The site on Gene 66 protein posed a mixed chemical problem. Helices bearing leucine and valine lay beside glycine-containing loops and several basic side chains, so an antibody Fv faced nonpolar surface, exposed backbone and charge within one footprint. All structures and binding outcomes described here were computed, and none was measured.

Target sequence: MSNVWFTSDLHIGHAKVAEDRDWAGPDHDLHLAELWDEQVGKEDVVWILGDISSGGTRAQLDALGWLLNRPGRKRLILGNHDRPHPMYRDAPRLSRLYWNVLDYMSTAARLRVPLDGGGHTNVLLSHFPYVGDHTAEQRFTQWRLRDEGLILLHGHTHSRIIRSTMTNPRQIHVGLDAWHDLVPMDEVREMVNDIEEGL

Starting Fv, numbered sequentially along each chain: VH: QVQLVQSGAEVKKPGSSVKVSCKASGGSISYSDIHWVRQAPGQGLEWMGEIYPETDQTDYNQRFKGRVTITADESTSTAYMELSSLRSEDTAVYYCARDDPSDFLLPMVIWGQGTLVTVSS VL: DIVMTQTPLSLSVTPGQPASISCRSSQSLVNVFGLQLLHWYLQKPGQSPQLLIYEASNRLSGVPDRFSGSGSGTDFTLKISRVEAEDVGVYYCMQSHELPPTFGQGTKLEIK

A model of the two together, with the target as the first chain:
């Protein structure tokens, strides 16, 4: 039986982010590898909602090598530090390197999530939230999905908060800075059902 | 099209520090690596370190053992390299260099004019 | 650190004749994706370095086709099929495979 996992903002090799993640201990990248390798089976799917590296040339090659060594099928939803994102002129050229590691790569995706009462709902995946940023000003607004009422899984904010109804009641942060771990589908399903019930 | 313009030559005493600036004209520095490379008189090229300004990710050549600090100010499109505890062997021309902003697999395509730093008693 | 060794260190060439510069690394420069992370730069007299060849064999746009790069693993060669006066300067190979990036010692090309 294969499982489905979510994460974002890995930032492999990124010293400043590693310093901010006290929970990851003295070797950030090794800690993340241990979390991943202990839980993810070789037939599992891991959705990565963007930003595998700090964005430089060496950083991206190193992060791809790190990710290649992880078990499971890796699916990347592109963020602003992932060079294959269409915001970059050289995106088509660099996507070939990413495909060596990834099972899927896109700027957005849609999943169908079962509801407790029967049926399903559609959930969107994006690196960017509907609302919010880790900076005071919202950046990359032209790359954000329009909020037409669907639940959204996202990264980007580096927030310690998973959900904030004050910000937007239908967006769920799956990033490492909120969870300190990979997020299993069962957790996502629970939150999706809560949102659909008005909680 | 983008040019890197560096600060002027400096004469320093041993034990002091120097901070060299590198300003990009006509564009942002945020989304490409900026490197610092030095060349002692009559010698080859030695890489000192790099920064990716948008994330402030830096990497340093361990030969400098914490004497080098590289920073960037995105608002002024300027990168800086500070070398502390100067020695006479730090006399060199210091270059900044930038990966191609349109194809970052092209390393160090755009170079500044160089800054001569002379360390003497 | 990866040591880059260039030969010869100096080269004097009659205009119109070929030139060949060798670069050897202390370790393979091939990454897990098959990229040859070896690059060639020219520093003309009084100028900053300029990139000529990236990833062992790819000419940068605007570089004359008389320049060619070849090699793999640890052994790389830059060739100039017909040397011109404007080719004078110091040629460096550089590896970007591991930190720190390192340069060869340089090869000075002069015209006889």
């Amino acid at each position: 039986m294969s499982n489905v996992w979510f994460t974002s903002d890995l930032h492999i090799g990124h010293a400043k982010v590693a310093e901010d993640r006290d929970w990851a201990g003295p070797d950030h990248d090794l800690h993340l590898a241990e979390l991943w390798d202990e839980q993810v089976g070789k037939e599992d799917v891991v959705w990565i909602l963007g930003d595998i590296s700090s964005g430089g040339t060496r950083a991206q090659l190193d992060a791809l090598g790190w990710l290649l060594n992880r078990p499971g099928r890796k699916r990347l939803i592109l963020g602003n530090h992932d060079r294959p994102h269409p915001m970059y002129r050289d995106a088509p050229r660099l996507s070939r390197l990413y495909w060596n590691v990834l099972d899927y790569m896109s700027t957005a995706a849609r999943l169908r999530v079962p509801l407790d009462g029967g049926g399903h709902t559609n959930v969107l995946l994006s690196h960017f939230p509907y609302v919010g940023d880790h900076t005071a000003e919202q950046r990359f607004t032209q790359w954000r999905l329009r909020d037409e009422g669907l639940i959204l899984l996202h990264g980007h904010t580096h927030s310690r908060i998973i959900r904030s109804t004050m910000t937007n009641p239908r967006q769920i942060h799956v990033g490492l800075d909120a969870w300190h771990d990979l997020v299993p589908m069962d957790e996502v399903r629970e939150m999706v059902n809560d949102i659909e019930e008005g909680l | 099209q983008v040019q890197l313009v560096q600060s002027g030559a400096e004469v320093k005493k041993p034990g002091s520090s120097v901070k060299v600036s590198c300003k990009a004209s006509g564009g942002s520095i945020s989304y490409s690596d900026i490197h610092w490379v030095r060349q002692a008189p009559g010698q080859g090229l030695e890489w000192m370190g790099e920064i990716y300004p948008e994330t402030d990710q830096t990497d340093y050549n361990q030969r400098f053992k914490g004497r080098v600090t590289i920073t960037a100010d995105e608002s002024t499109s300027t990168a800086y390299m500070e070398l502390s505890s100067l020695r006479s062997e730090d006399t060199a021309v210091y270059y900044c260099a930038r990966d191609d902003p349109s194809d970052f697999l092209l390393p160090m395509v755009i170079w500044g004019q160089g800054t001569l730093v002379t360390v003497s008693s | 650190d990866i040591v880059m060794t260039q030969t010869p260190l100096s080269l004097s060439v009659t205009p119109g004749q070929p030139a060949s510069i060798s670069c050897r690394s202390s370790q393979s420069l091939v990454n897990v994706f098959g990229l040859q992370l070896l690059h060639w730069y020219l520093q003309k007299p009084g100028q900053s370095p300029q990139l000529l060849i990236y990833e062992a064999s790819n000419r940068l746009s605007g570089v004359p086709d008389r320049f060619s790069g070849s090699g793999s693993g640890t052994d790389f060669t830059l060739k100039i099929s017909r040397v011109e006066a404007e080719d004078v300067g110091v040629y460096y190979c550089m590896q970007s495979h591991e930190l720190p990036p390192t340069f060869g010692q340089g090869t000075k090309l002069e015209i006889k």

When heavy-chain Pro101Lys was introduced with light-chain Val32Ser and Leu99Arg, the prediction was looser binding. Lys101 kept the backbone hydrogen bond to target Arg83, but Ser32 gave up valine's contact with target Leu68. Arg99 still lay against target Arg58, now pairing like charges. Either repulsion or lost nonpolar contact could have contributed.

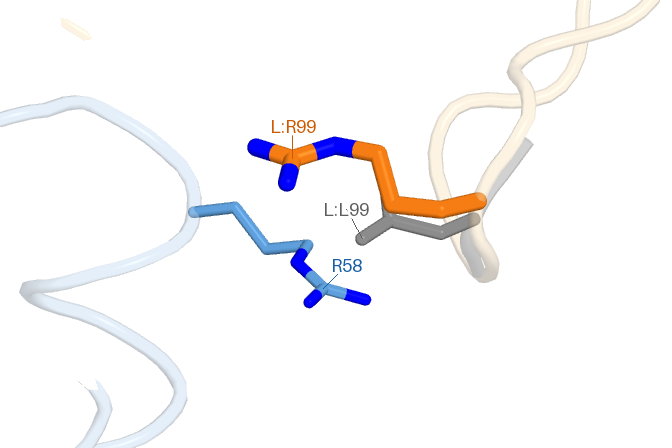
Light-chain Leu99Arg beside target Arg58, with the old side chain gray, the new one orange and the target blue. These views use one predicted model apiece and draw its polar contacts as dashes; only those that persist from model to model count as bonds in the text.

Bearing light-chain Phe33Tyr and Leu35Val, the Fv was predicted to bind far less strongly. Phe33 had rested on target Leu64, Asn100 and Val101, while Leu35 grazed target Leu97. The mutant could not be placed reliably on the target, so its contacts offered no explanation.

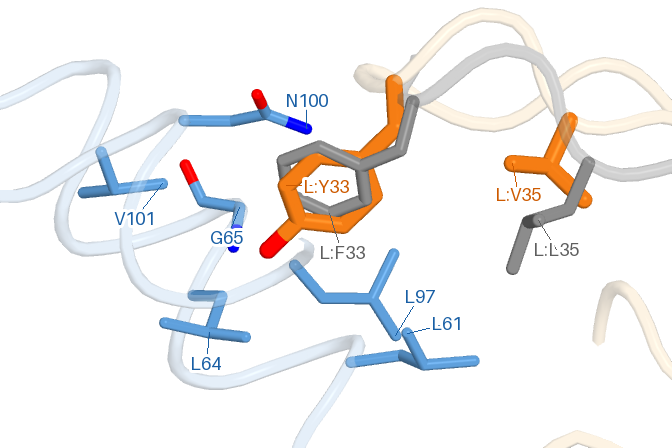
Light-chain Phe33Tyr and Leu35Val with target Leu64, Leu97 and Val101.

Swapped into the starting design, light-chain Glu98Gln boosted predicted binding. The glutamate, in CDR-L3, had only brushed target Arg58, and glutamine found no lasting partner. The benefit may have been indirect, since heavy-chain Leu105 gained contact with target Leu61. This mutant became the best design so far.

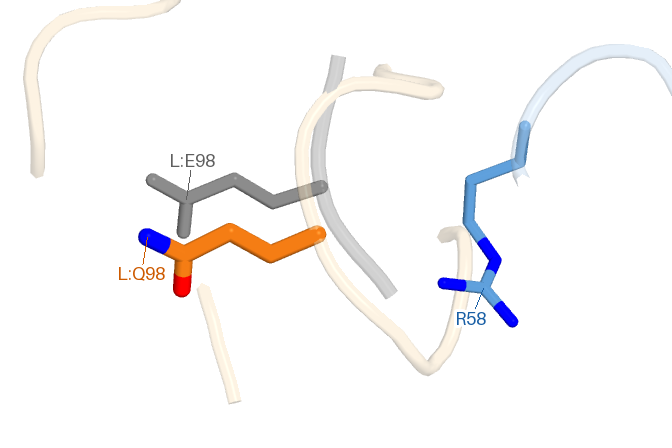
Light-chain Glu98Gln with target Arg58.

Introducing heavy-chain Glu54Ala, Asp99Glu and Phe104Ala gave tighter modelled binding, and all three were carried forward. Position 54 lost its hydrogen bond to target His81 and its salt bridge to Arg139, and position 99 its hydrogen bond to target Thr57. Ala104 bonded through its backbone to target Thr57 and Asp90 but lacked the ring's packing. These contacts, mostly losses, did not explain the gain.

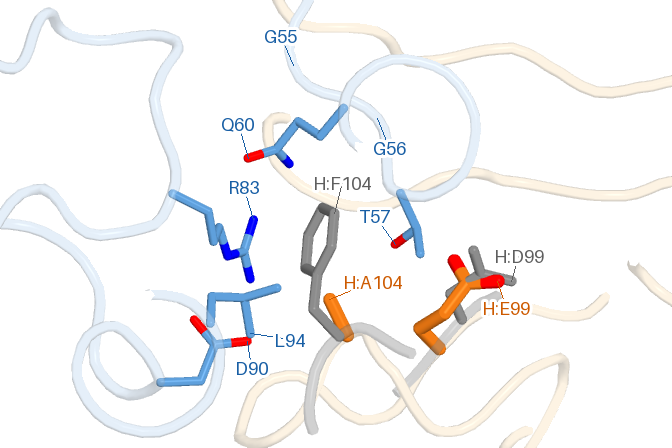
Heavy-chain Phe104Ala and Asp99Glu with target Thr57, Arg83 and Asp90.

With heavy-chain Glu50Asp, the Fv bound with about the same predicted strength. The shorter acid turned a marginal contact with target Arg58 into a salt bridge, perhaps worth little more than the cost of shedding water. The change was not kept.

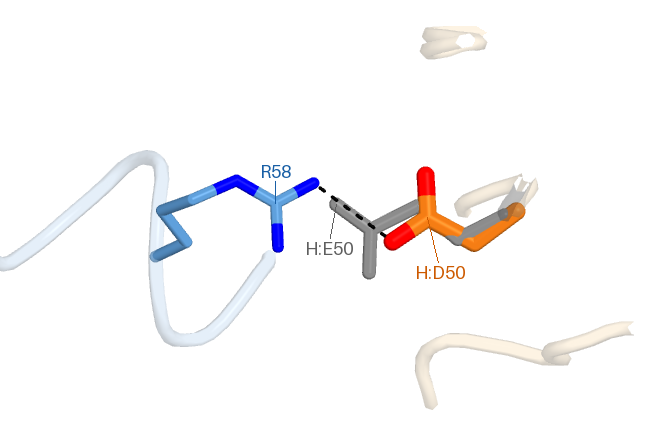
Heavy-chain Glu50Asp with target Arg58.

Placed in the best design so far, heavy-chain Thr55Ser and Ala104Phe improved computed binding, and both were retained. Ser55 preserved the hydrogen bonds to target His14 and Ser54 while no longer pressing on His14 and His81. The restored CDR-H3 ring lay against target Gly56, Thr57, Arg83 and Asp90. A flat ring plausibly suited the exposed backbone there, although the two changes could not be credited separately.

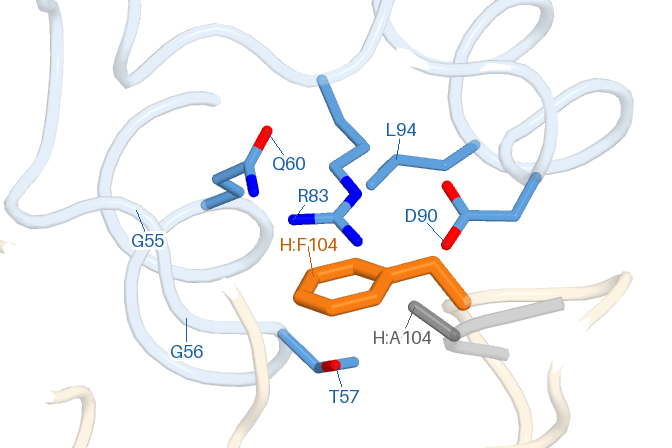
Heavy-chain Ala104Phe with target Gly56, Thr57, Arg83 and Asp90.

When heavy-chain Ser55Thr and Asp56Gly were introduced, predicted binding became far looser. Thr55 touched target His14 and His81 without serine's hydrogen bonds, and Gly56 abandoned the salt bridge to target Lys16. Threonine had made those bonds in earlier designs, so the flexible glycine may also have unsettled CDR-H2.

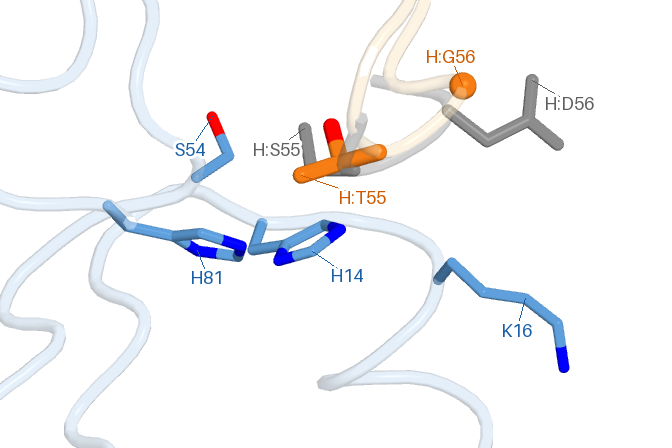
Heavy-chain Ser55Thr and Asp56Gly with target His14, Lys16, Ser54 and His81.

Carrying heavy-chain Asp56Gln with light-chain Phe33Tyr and Glu55Gln, the Fv was expected to bind much less strongly. The neutral amides lost the salt bridges to target Lys16 and Arg93, respectively. Tyr33 stayed on target Leu64 and Leu97 but exchanged Val101 for Leu61 and Asn100. Lost charge pairing was a likely cost, possibly compounded by a hydroxyl among leucines.

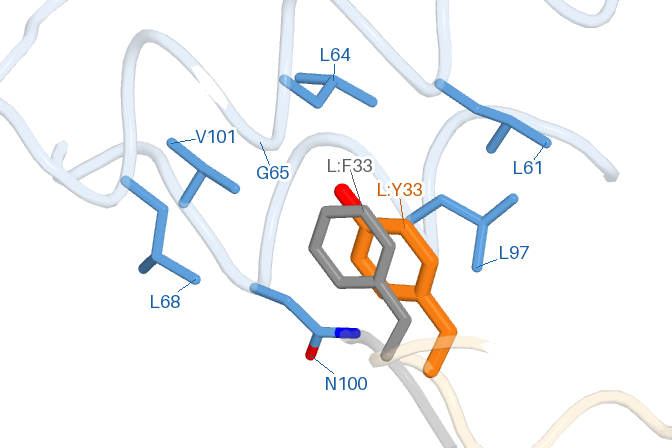
Light-chain Phe33Tyr with target Leu61, Leu64, Leu97, Asn100 and Val101.

Swapped into the best design so far, heavy-chain Ser102Gly and Phe104Ala impaired modelled binding. Position 102 remained at the fringe of the interface, while Ala104 still made backbone hydrogen bonds but no longer covered target Gly56, Thr57, Arg83 and Asp90. This was consistent with a useful ring, though added flexibility from glycine could also have mattered.

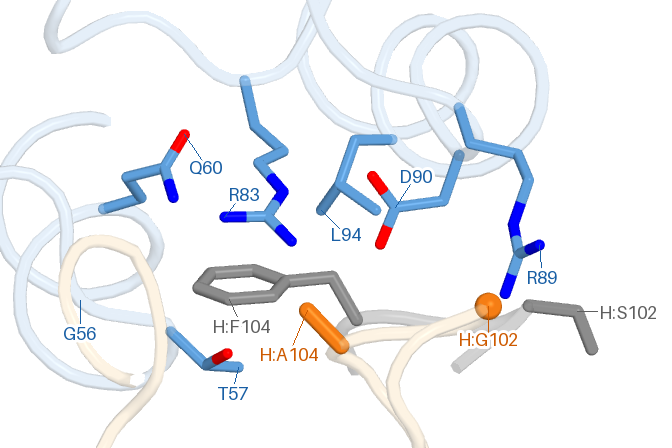
Heavy-chain Phe104Ala and Ser102Gly with target Thr57, Arg83, Arg89 and Asp90.

Introducing light-chain Phe33Leu alone led to looser predicted binding. Phenylalanine had spanned target Leu64, Leu97 and Val101, whereas leucine reached only Leu64. Nonpolar character was apparently insufficient without the breadth to bridge these helical residues.

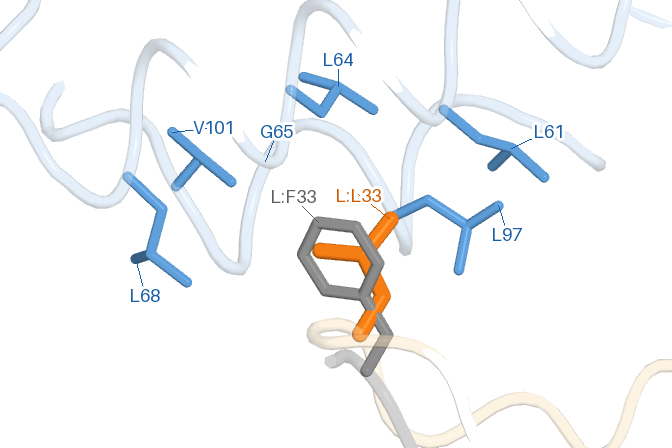
Light-chain Phe33Leu with target Leu64, Leu97 and Val101.

Bearing heavy-chain Gln57Thr, the Fv had essentially unchanged computed affinity. Glutamine had lain against target His14 and Ser54 and bonded to the backbone of Ala15. Threonine instead formed a hydrogen bond to target His14, seemingly an even trade, and was not adopted.

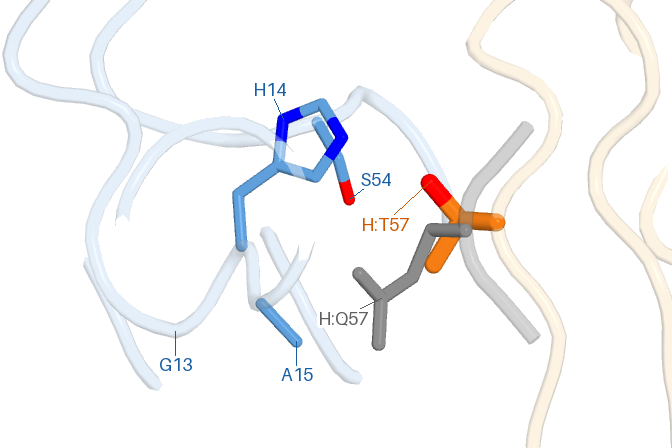
Heavy-chain Gln57Thr with target His14, Ala15 and Ser54.

In the best design so far, light-chain Tyr54Gln and Glu55Tyr severely impaired predicted binding. Framework residue Tyr54 had only skimmed target Arg93, but Glu55 had formed a salt bridge with it. Neither replacement engaged that arginine, and Tyr55 merely grazed target Thr57, again suggesting a role for the acid.

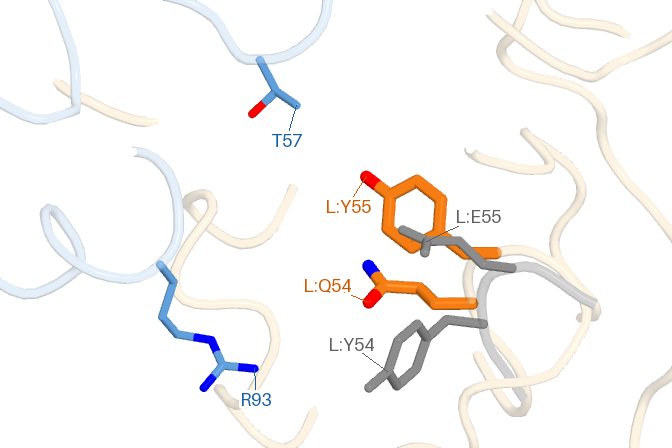
Light-chain Glu55Tyr and Tyr54Gln with target Thr57 and Arg93.

When heavy-chain Ser102Lys was introduced, modelled binding loosened. Serine had made glancing contact with target Asp90 and Pro92, and lysine approached Asp90 without forming a salt bridge. Heavy-chain Phe104 lost its backbone-to-backbone bond with that aspartate, hinting that the long side chain disturbed the loop.

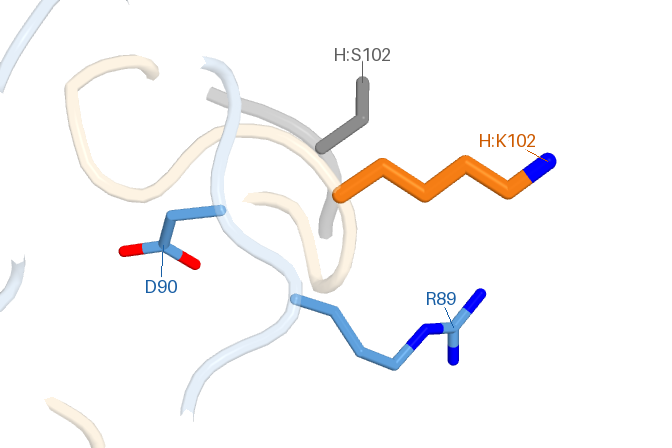
Heavy-chain Ser102Lys with target Arg89 and Asp90.

With heavy-chain Leu105Ile, the Fv was predicted to bind far less strongly. Leucine had nestled against target Leu61, Arg93 and Leu94, while its isomer held only Leu94. Branching next to the backbone probably spoiled the fit, and neighbouring heavy-chain Phe104 again lost its bond to the backbone of target Asp90.

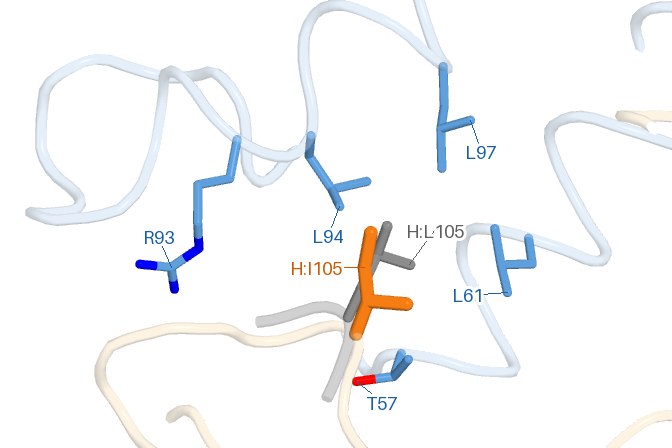
Heavy-chain Leu105Ile with target Leu61, Arg93 and Leu94.

Swapped into the best design so far, heavy-chain Tyr31Phe, Asp33Gly and Phe104Leu weakened computed binding. Phe31 kept target Arg83 and Tyr88 but lost Phe140, a contact that also vanished in the harmless Gln57Thr mutant. Gly33 forfeited hydrogen bonding to target Thr57, and Leu104 retained target Thr57 and Arg83 without Gly56 or Asp90. The latter two changes seemed the likelier causes.

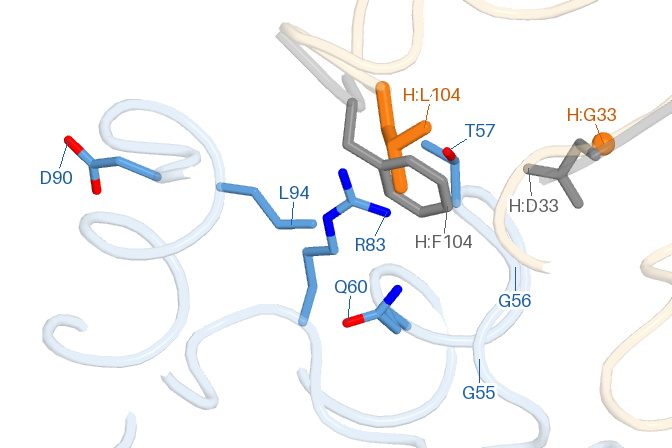
Heavy-chain Phe104Leu and Asp33Gly with target Gly56, Thr57, Arg83 and Asp90.

Introducing heavy-chain Tyr31Gln, Glu50Tyr and Ser102Lys gave much looser predicted binding. Gln31 bonded to target Arg83 but left Tyr88 and Phe140. Tyr50 remained marginal at target Arg58, and the Lys102 backbone bonded to target Arg93. Heavy-chain Asp33 also lost its hold on target Thr57. Lys102 had been unfavorable alone, and lost aromatic packing may have added to the cost.

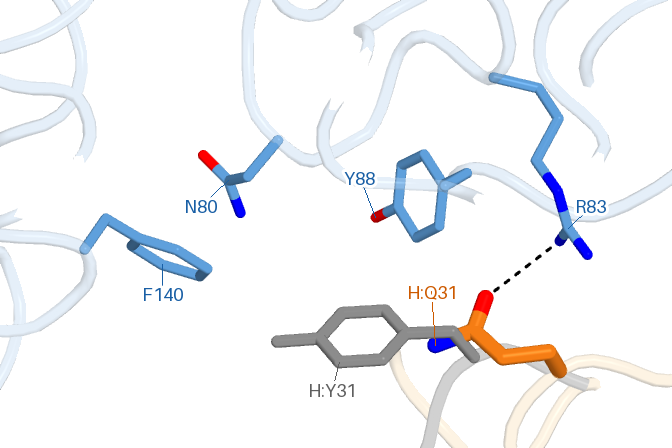
Heavy-chain Tyr31Gln with target Arg83, Tyr88 and Phe140.

Bearing heavy-chain Leu105Arg, the Fv was expected to bind less strongly. Like isoleucine, arginine kept target Leu94 and lost Leu61 and Arg93. Its penalty was milder despite its charge, suggesting that shape counted heavily here and that a flexible chain was easier to accommodate than a β-branched one.

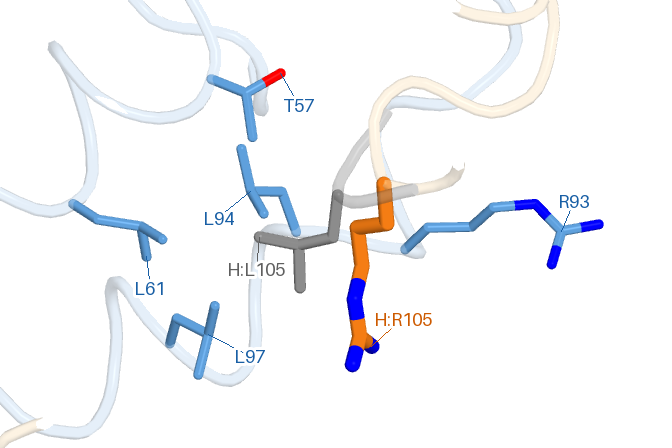
Heavy-chain Leu105Arg with target Leu61, Arg93 and Leu94.

The best design overall was the mutant formed by adding heavy-chain Thr55Ser and restoring Phe104. It differed from the start by heavy-chain Glu54Ala, Thr55Ser and Asp99Glu and light-chain Glu98Gln, and was predicted to bind far better, with a confidently modelled interface.

Its sequence: VH: QVQLVQSGAEVKKPGSSVKVSCKASGGSISYSDIHWVRQAPGQGLEWMGEIYPASDQTDYNQRFKGRVTITADESTSTAYMELSSLRSEDTAVYYCAREDPSDFLLPMVIWGQGTLVTVSS VL: DIVMTQTPLSLSVTPGQPASISCRSSQSLVNVFGLQLLHWYLQKPGQSPQLLIYEASNRLSGVPDRFSGSGSGTDFTLKISRVEAEDVGVYYCMQSHQLPPTFGQGTKLEIK

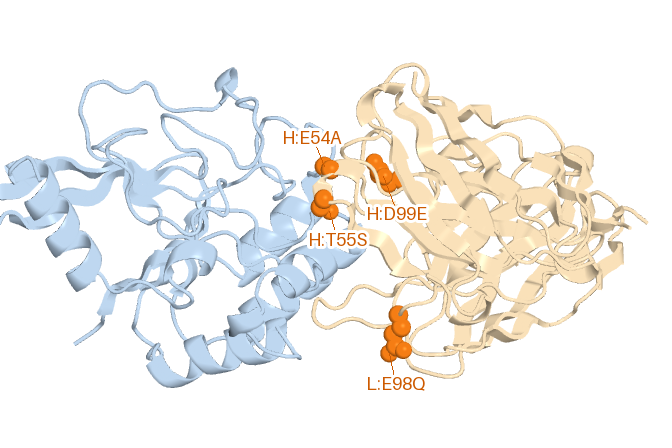
The final complex, with the target pale blue, the Fv pale orange and side chains that differ from the start as orange spheres.

The predictions favored closely fitted nonpolar groups on the target's helices. The clearest evidence, from single changes, supported light-chain Phe33 across target Leu64, Leu97 and Val101, and heavy-chain Leu105 against target Leu61, Arg93 and Leu94. Combined changes pointed less directly to acids at heavy-chain 56 and light-chain 55, facing target Lys16 and Arg93. They also supported aromatic rings at heavy-chain 31 and 104, and compact hydrogen-bonding residues at heavy-chain 33 and 55, beside target Thr57 and Ser54.

Heavy-chain 50 and 57 tolerated shorter side chains of similar polarity. The predictions disfavored shrinking light-chain Phe33, placing isoleucine or arginine at heavy-chain 105, and putting lysine at heavy-chain 102. More tentatively, they argued against tyrosine at light-chain 33, glycine in place of the contacting acids, and a positive charge beside target Arg58.